# Teaching a Nanobody to Hold a Helical Surface: Swaps in Three Loops

The target is a haloacid dehalogenase-like hydrolase from the bacterium Mobiluncus, a member of a large enzyme family that includes many phosphatases. The sequence shown may be one domain of the full protein.

Target sequence: MVTSKNLAGLKPEVVIFDLDGTMLNSQPLINDCLRMMVRDMFGPERAAQLTDASMQKYLGPPLMFSMQDINPQGTEADWDAMIAWFRGYFLPRANESDLFAGIPQTLETLRKRGYRLAVGTSKMESAAIDVLTHHGVADLFETIGGAASDLGRTTKAEVLHEVLRRVGLSEHPERALMIGDRFYDAEGAAKWGIPCILATWNKPLDPGEDEKAVGVVGSTDELLALLPGRNQD

The site is mostly helical. One part runs through Arg39, Asp40, Met41 and Phe42 to Pro44, with Gly43 in a loop; another runs from Asp78 through Ala81, Met82, Ala84 and Trp85 to Gly88 and Tyr89. Asn71 lies in a nearby loop. The surface is therefore mixed: greasy side chains, a large aromatic ring, and acidic groups at Asp40 and Asp78.

The binder is a nanobody, a single antibody domain that reaches its target mainly through three loops, CDR1, CDR2 and CDR3. Its residues are numbered sequentially along the chain.

Starting binder sequence: QVQLVESGGGLVQPGGRLRLSCAASGFIFSITLFQWYRQSPGTERELVAAIFASGSNTDYGDSVKGRFTISRDNAKTTVYLEMNSLKPEDTATYYCSARDPGGEYWGRGTQVTVSS

A model of the two together, with the target as the first chain:
């Protein structure tokens, strides 16, 4: 059953999905690439300190947060180099991560129910398009919005602002619904007045993580139960 | 194609100084980590100095701390090793090494001989 805090009147036109941790089971690959980066830049003893548990905080925030947390004595140039190294390990392997079970069917069902679909991810936009194309689901989305550092778009809030513009909902953000898995998804959505549901099928939420969410779902079936159909003319 | 070319080696008296240069081509210099290694006949290569992308993050082998300084000039794509207070035990072939996500690369080395 869905844990609902304020789902009354939830009638979205566009459903915006986060990618990593929501649709894509990417944490094993991200963790492996972080370990490889740390091993090769700082040595195997430093890399051994990065357990799967200790790296959970790195799924969701921008890469810069992760680099600063791993190497707090560094400069911006050092952190930029770390990002470049991480991407060097990650990008050739980007398609190794699978979608979570039930995701393709959920997306197809929402389309059949009349919802428009979009992606809003802190992942680099070209990488998000590539991985969704690899999994055969890219065409289900009206737009795939991601990070573009050269355009100053790096935070979830900045990505969601651009997605609203692309789908024509800048003046009516309440007609969008964000589906994410971390506090950053709810926080970024809240900045623009977008309601957010958090999914727990990747991992349980931390205490208070759902503070700005309008609901929590434990499965794709629970999500579908909240979205029975868009009212159409 | 990547390339590392060391220069500046030679014969010097104890207490003397030398400056080694490593010209690096084909690298994205701003993300590449550089090291100097040295090797005497019959020994394994040992780390002398390392420098990170910023140039302010450096590390040194215990036997050279306080005497040697590694630096980098990103505009000239060159790494330096300033060697002061040289000792006979510093006699070795000195190698420039580079590392990036693609791997680890080595120059051909330059000979330093410290002898009276």

Structures and outcomes alike are computed, not measured: every verdict on binding is a prediction drawn from a score of the modelled interface. Each design below changes the working design, meaning the best one so far.

## P101I

Problem: Pro101 in the binder's CDR3 packs against the target's Trp85 and Gly88. What happens when the swap P101I replaces its rigid ring with a branched, flexible side chain?

Solution: The design is a poorer predicted binder, and the working design stays as it was. The model gives no reliable placement for Ile101, so its contacts cannot explain the result. Both residues are nonpolar, so the loss of proline's rigidity is a more likely reason than a loss of greasiness.

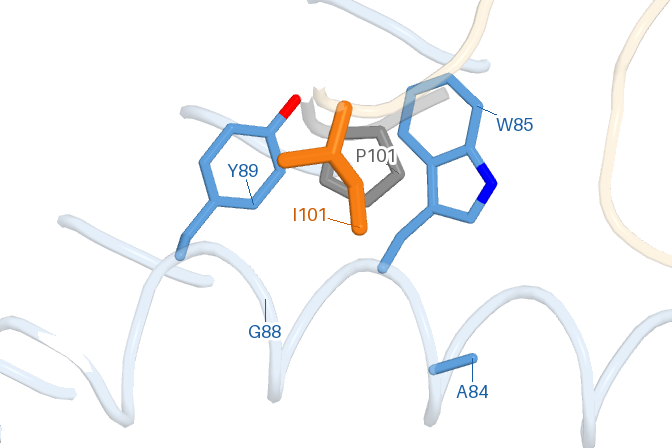
Close-up of P101I in the binder, old side chain gray and new one orange, with the target's Ala84, Trp85, Gly88 and Tyr89 in blue. Only one of the repeated predictions is pictured each time, with dashes for its possible hydrogen bonds; the text goes by what most predictions agree on, which may be fewer bonds.

## R99P

Problem: Arg99, also in CDR3, uses its side chain to hydrogen-bond to the backbone of the target's Asp40. Can proline stand in for it through the swap R99P?

Solution: Computed binding goes down sharply, and the swap is not kept. Pro99 has no dependable modelled position. Proline has neither a positive charge nor a polar side chain, so it probably cannot replace what arginine offers beside an acidic residue.

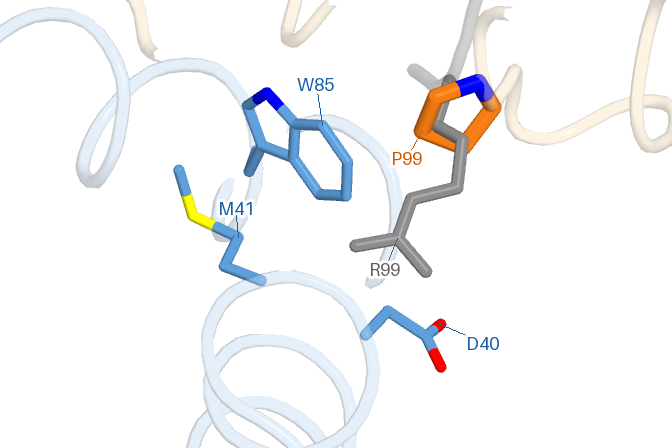
Close-up of R99P, with the variant laid onto the earlier design's pose, near the target's Asp40, Met41 and Trp85.

## S54Q and R99F

Problem: Ser54 in CDR2 hydrogen-bonds to the target's Asp78 through both its backbone and its side chain, while Arg99 holds the backbone of Asp40. How does the interface fare when S54Q lengthens the first residue and R99F makes the second aromatic?

Solution: This design is far inferior by the computed score, so the working design is unchanged. Neither new residue is placed with confidence. Losing the arginine's charge is a plausible contributor, since R99P is also damaging in the prediction, but the share owed to Gln54 remains unknown.

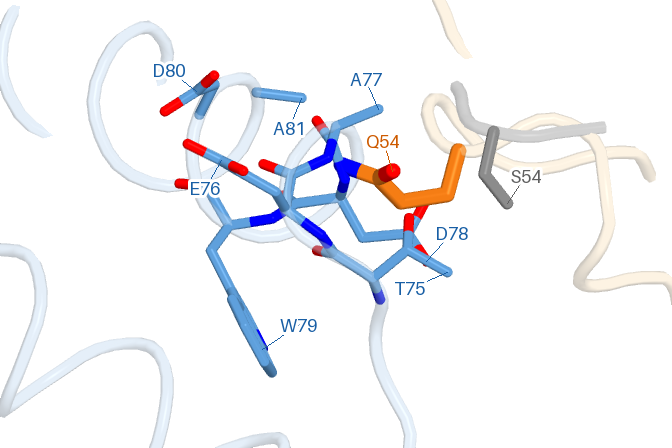
Close-up of S54Q, with the variant laid onto the earlier design's pose, around the target's Asp78 and its neighbors from Thr75 to Ala81.

## S54L

Problem: Ser54 again starts with its backbone and side-chain hydrogen bonds to Asp78. Is it worth giving up a small polar side chain for a larger, greasy one, with S54L as the only swap?

Solution: The design comes out ahead in the prediction and becomes the new working design. Leu54 packs on the target's Met41, Phe42, Asp78 and Met82, and its backbone pairs with that of Met41. The whole pose shifts: Leu33 and Phe52 now pack on Asp40 rather than Met41, Phe52 also reaches Gly43, and Ile31 lets go of Ala84. The likely gain is a nonpolar side chain set among nonpolar neighbors.

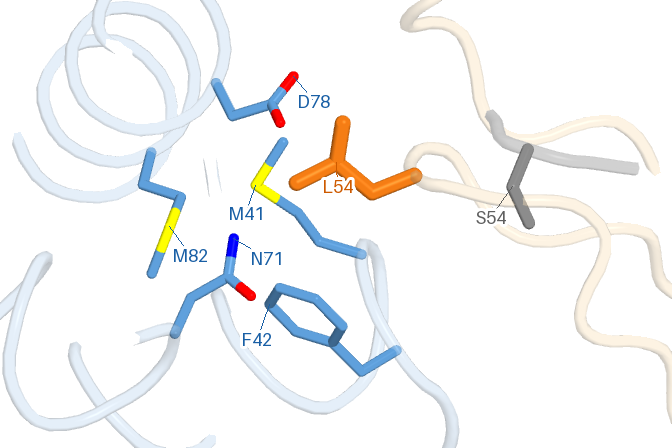
Close-up of S54L, with the old binder laid onto the new pose, beside the target's Met41, Phe42, Asn71, Asp78 and Met82.

## F52L and R99L

Problem: In the shifted pose, Phe52 in CDR2 packs on the target's Asp40, Phe42, Gly43 and Pro44. Arg99 forms a salt bridge with Asp40 and packs on Trp85, though it also sits near the like-charged Arg39. Would plain leucines at both positions, F52L and R99L, do as well?

Solution: They are predicted to be severely damaging, and both are dropped. The model settles on no trustworthy position for either leucine. The pair removes an aromatic ring and a positive charge at once, and either loss could matter; this design cannot separate them.

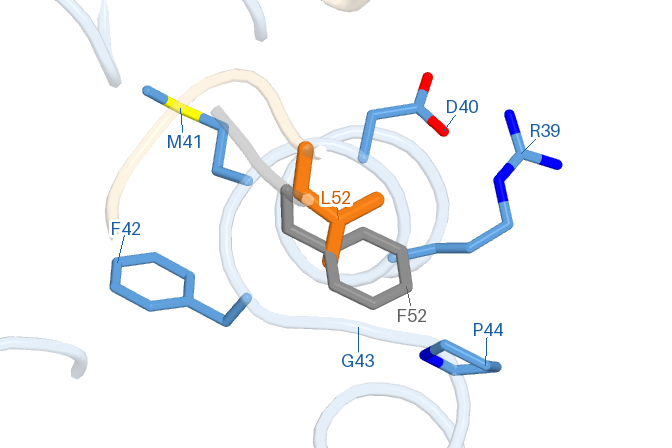
Close-up of F52L beside the target's Arg39, Asp40, Met41, Phe42, Gly43 and Pro44.

## D100S

Problem: Asp100 in CDR3 makes only slight contact with the target's Trp85. Does its negative charge matter, or can the small, neutral serine of D100S take over?

Solution: The swap is predicted to be tolerated, with essentially no change, and the working design keeps Asp100. Ser100 grazes Trp85 just as lightly. A side chain that touches so little probably has little to lose.

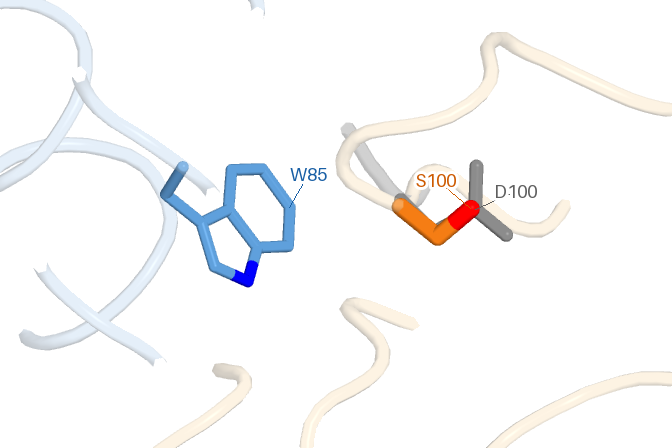
Close-up of D100S beside the target's Trp85.

## L33Y and A53P

Problem: Leu33 in CDR1 packs on the target's Asp40. Ala53 in CDR2 pairs backbone to backbone with Asp40 and packs on Met41 and Trp85. What follows when L33Y adds a bulky aromatic ring and A53P a rigid one?

Solution: Computed binding drops a long way, so neither swap is carried forward. Both new residues lack a confident placement. Tyr33 may be too large for its spot, but with two swaps made together the blame stays open.

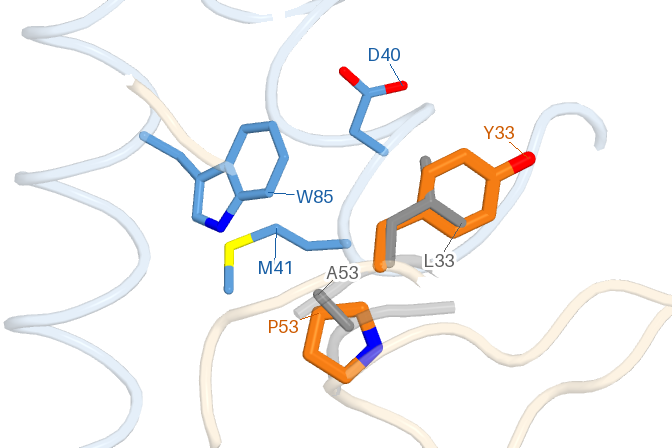
Close-up of L33Y and A53P beside the target's Asp40, Met41 and Trp85.

## D100Y

Problem: Asp100 still only brushes Trp85. Could the large aromatic side chain of D100Y make more of that neighbor?

Solution: By the score the design is neither superior nor inferior to any meaningful degree, and the working design stands. Tyr100 touches Trp85 no more firmly than aspartate did. The added ring seems to find no new partner, which would explain the flat result.

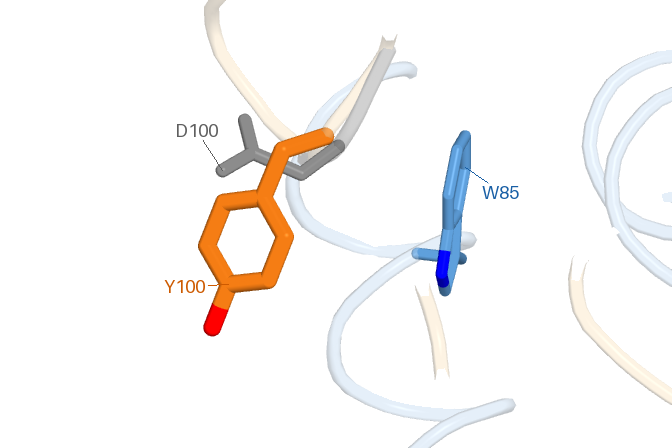
Close-up of D100Y beside the target's Trp85.

## A53N and L54R

Problem: Ala53 pairs with the backbone of Asp40 and packs on Met41 and Trp85. Leu54 pairs with the backbone of Met41 and packs on Met41, Phe42, Asp78 and Met82. Can this stretch turn polar, with A53N and L54R together?

Solution: The design falls far behind in the prediction and is set aside. Neither residue has a reliable modelled position. Arginine might be expected to like Asp78, yet placing a charge among Met41, Phe42 and Met82 is a likely cost. How much Asn53 adds to the damage is unknown.

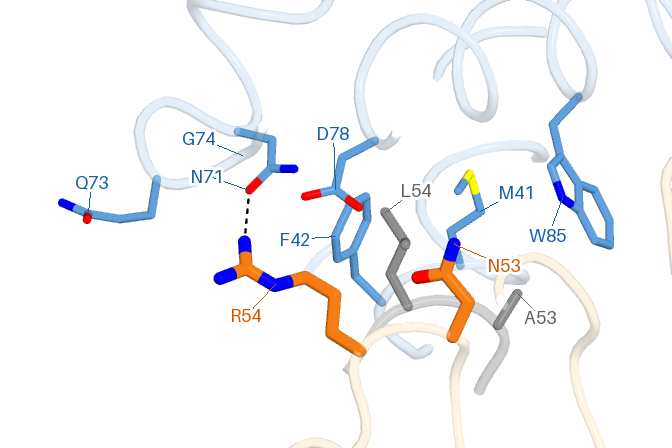
Close-up of A53N and L54R near the target's Met41, Phe42, Asn71, Gln73, Gly74, Asp78 and Trp85.

## L33Y

Problem: Leu33 packs on Asp40, and tyrosine there has been seen only alongside A53P. What does L33Y do alone?

Solution: It is a much poorer predicted binder, and Leu33 stays. Tyr33 again has no settled placement. The swap is therefore enough to do serious predicted harm without A53P, and its extra bulk is the simplest suspect.

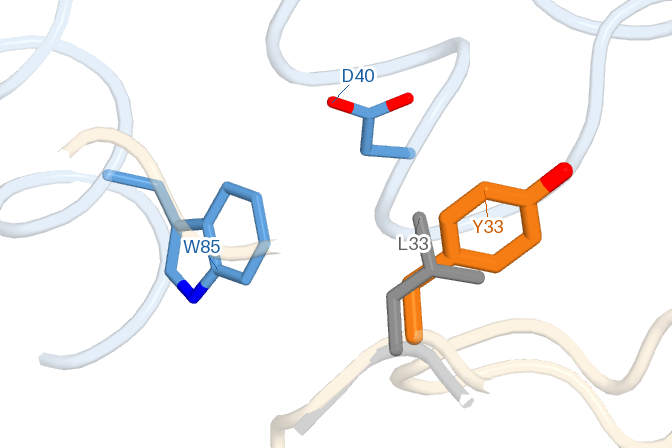
Close-up of L33Y beside the target's Asp40 and Trp85.

## F52D and L54I

Problem: Phe52 packs on Asp40, Phe42, Gly43 and Pro44, while Leu54 covers Met41, Phe42, Asp78 and Met82 and keeps its backbone link to Met41. What if F52D brings in a negative charge while L54I merely moves a branch?

Solution: The pair is predicted to be highly damaging, and the working design does not change. No confident contacts emerge for either residue. An aspartate near the target's Asp40 invites repulsion between like charges, a reasonable suspicion, although the effect of Ile54 is not isolated.

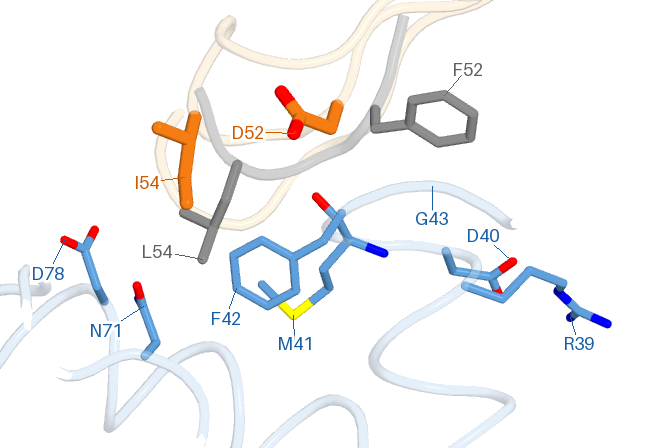
Close-up of F52D and L54I near the target's Arg39, Asp40, Met41, Phe42, Gly43, Asn71 and Asp78.

## F52Y and A53P

Problem: Phe52 packs on Asp40, Phe42, Gly43 and Pro44; Ala53 pairs with the backbone of Asp40 and packs on Met41 and Trp85. How does the loop respond when F52Y adds a hydroxyl to the ring and A53P stiffens its neighbor?

Solution: Computed binding goes up, and both swaps enter the working design. Tyr52 packs on Met41, Phe42, Gly43 and Pro44, while Pro53 packs on Met41 alone and gives up the backbone bond to Asp40. Keeping an aromatic ring at position 52 probably helps preserve the packing, but the credit cannot be divided between the swaps.

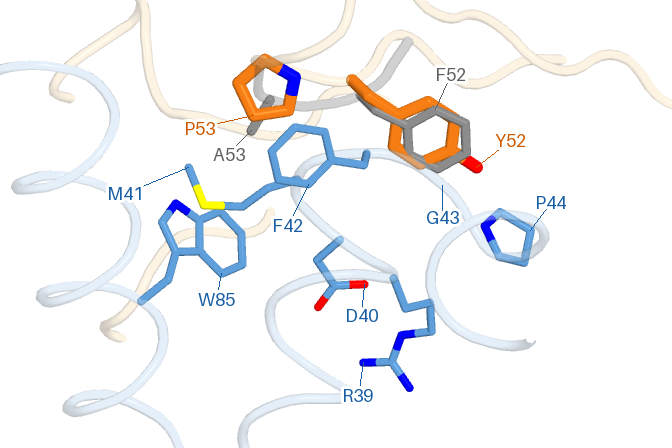
Close-up of F52Y and A53P near the target's Arg39, Asp40, Met41, Phe42, Gly43, Pro44 and Trp85.

## D100N

Problem: In the updated working design, Asp100 still has only a faint contact with Trp85. Does D100N, which removes the charge at nearly the same size, change anything?

Solution: The swap is predicted to be tolerated, with no real gain or loss, so Asp100 remains. Asn100 does pack on Trp85, but the closer contact brings no clear predicted benefit. Charge at this position appears to matter little.

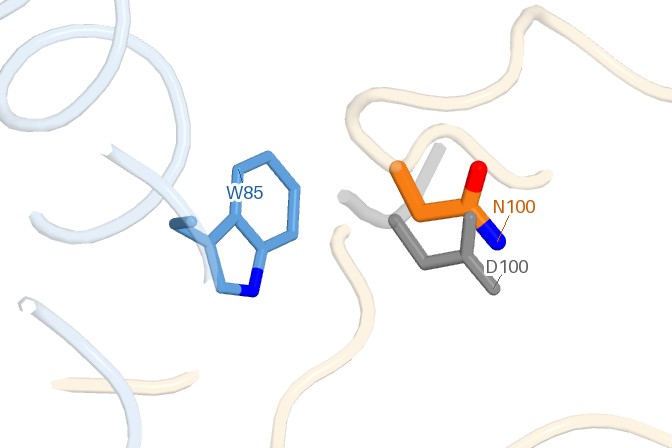
Close-up of D100N beside the target's Trp85.

## L54M

Problem: Leu54 packs on Met41, Phe42, Asp78 and Met82, with its backbone paired to Met41. Can the longer, unbranched methionine of L54M fill the same role?

Solution: The design comes out level in the prediction, and leucine is retained. Met54 keeps the backbone pairing and the packing on Met41, Phe42 and Asp78, but loses Met82. Both side chains are nonpolar and of similar size, which likely explains the near match.

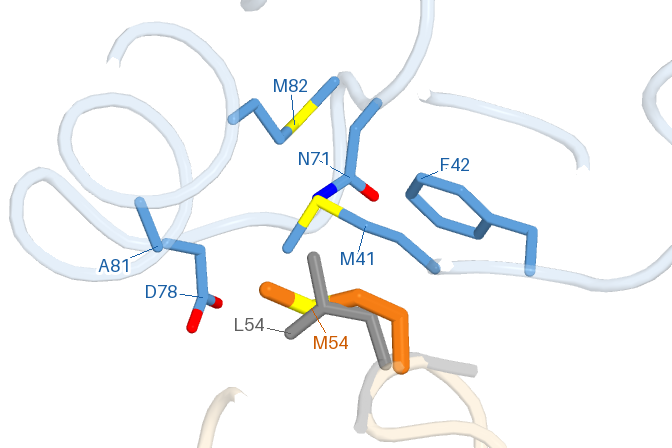
Close-up of L54M near the target's Met41, Phe42, Asn71, Asp78, Ala81 and Met82.

## T32N and P101I

Problem: Thr32 in CDR1 just grazes Trp85, and Pro101 now packs on Ala84 and Trp85. How do T32N and P101I fare together in the improved setting?

Solution: The design is inferior by the computed score, and neither swap is kept. Asn32 has no steady contact with the target, while Ile101 packs on the same residues as proline did. The contacts thus explain little. Lost proline rigidity would fit both designs carrying P101I, but the role of Asn32 is not isolated.

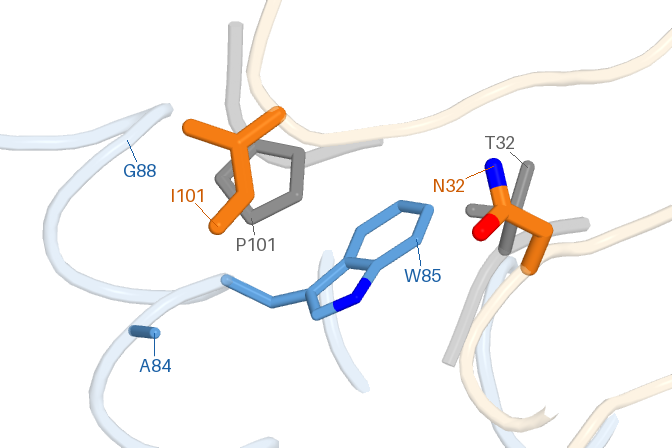
Close-up of T32N and P101I near the target's Ala84, Trp85 and Gly88.

## The Final Design: S54L, F52Y and A53P

The best design overall is the working design that carries S54L, F52Y and A53P. It is a far better predicted binder than the starting one, though its modelled interface earns only moderate confidence.

Final binder sequence: QVQLVESGGGLVQPGGRLRLSCAASGFIFSITLFQWYRQSPGTERELVAAIYPLGSNTDYGDSVKGRFTISRDNAKTTVYLEMNSLKPEDTATYYCSARDPGGEYWGRGTQVTVSS

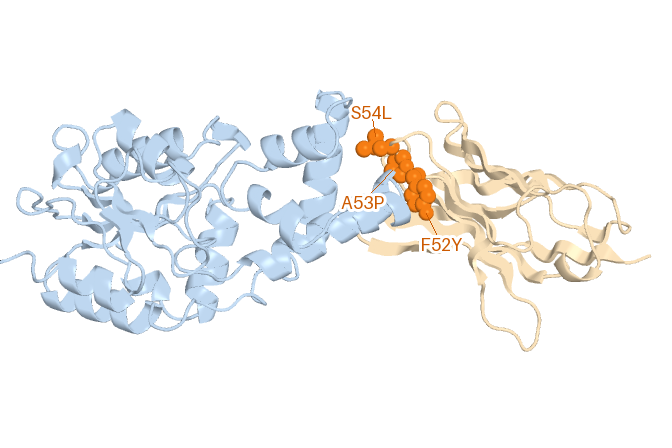
The whole final complex, target pale blue and binder pale orange, with the side chains that differ from the start shown as orange spheres.

## What This Target Wants from a Binder

The predictions favor a greasy CDR2 tip against Met41, Phe42 and Met82. At position 54, leucine beats serine and methionine matches leucine; arginine and isoleucine appear only in failing pairs, so their own effects stay uncertain. Position 52 seems to suit an aromatic ring, with leucine and aspartate likewise seen only in failing pairs. Proline at 53 works beside Tyr52, but its separate value is untested.

In CDR3, the predictions favor arginine at 99, where its positive charge meets Asp40. Proline there is damaging alone, and phenylalanine and leucine fail in company. Proline at 101 is preferred to isoleucine beside Trp85. Position 100 is permissive: aspartate, serine, tyrosine and asparagine all score about alike, so it offers little leverage.

In CDR1, leucine at 33 is favored and bulky tyrosine is best avoided. Ile31, which packs on Ala81 and bonds through its backbone to Trp85, and Asn57 in CDR2, whose side chain bonds to the backbone of Phe42, also support the final model. Neither is ever varied, so their contacts suggest keeping them without proving their worth.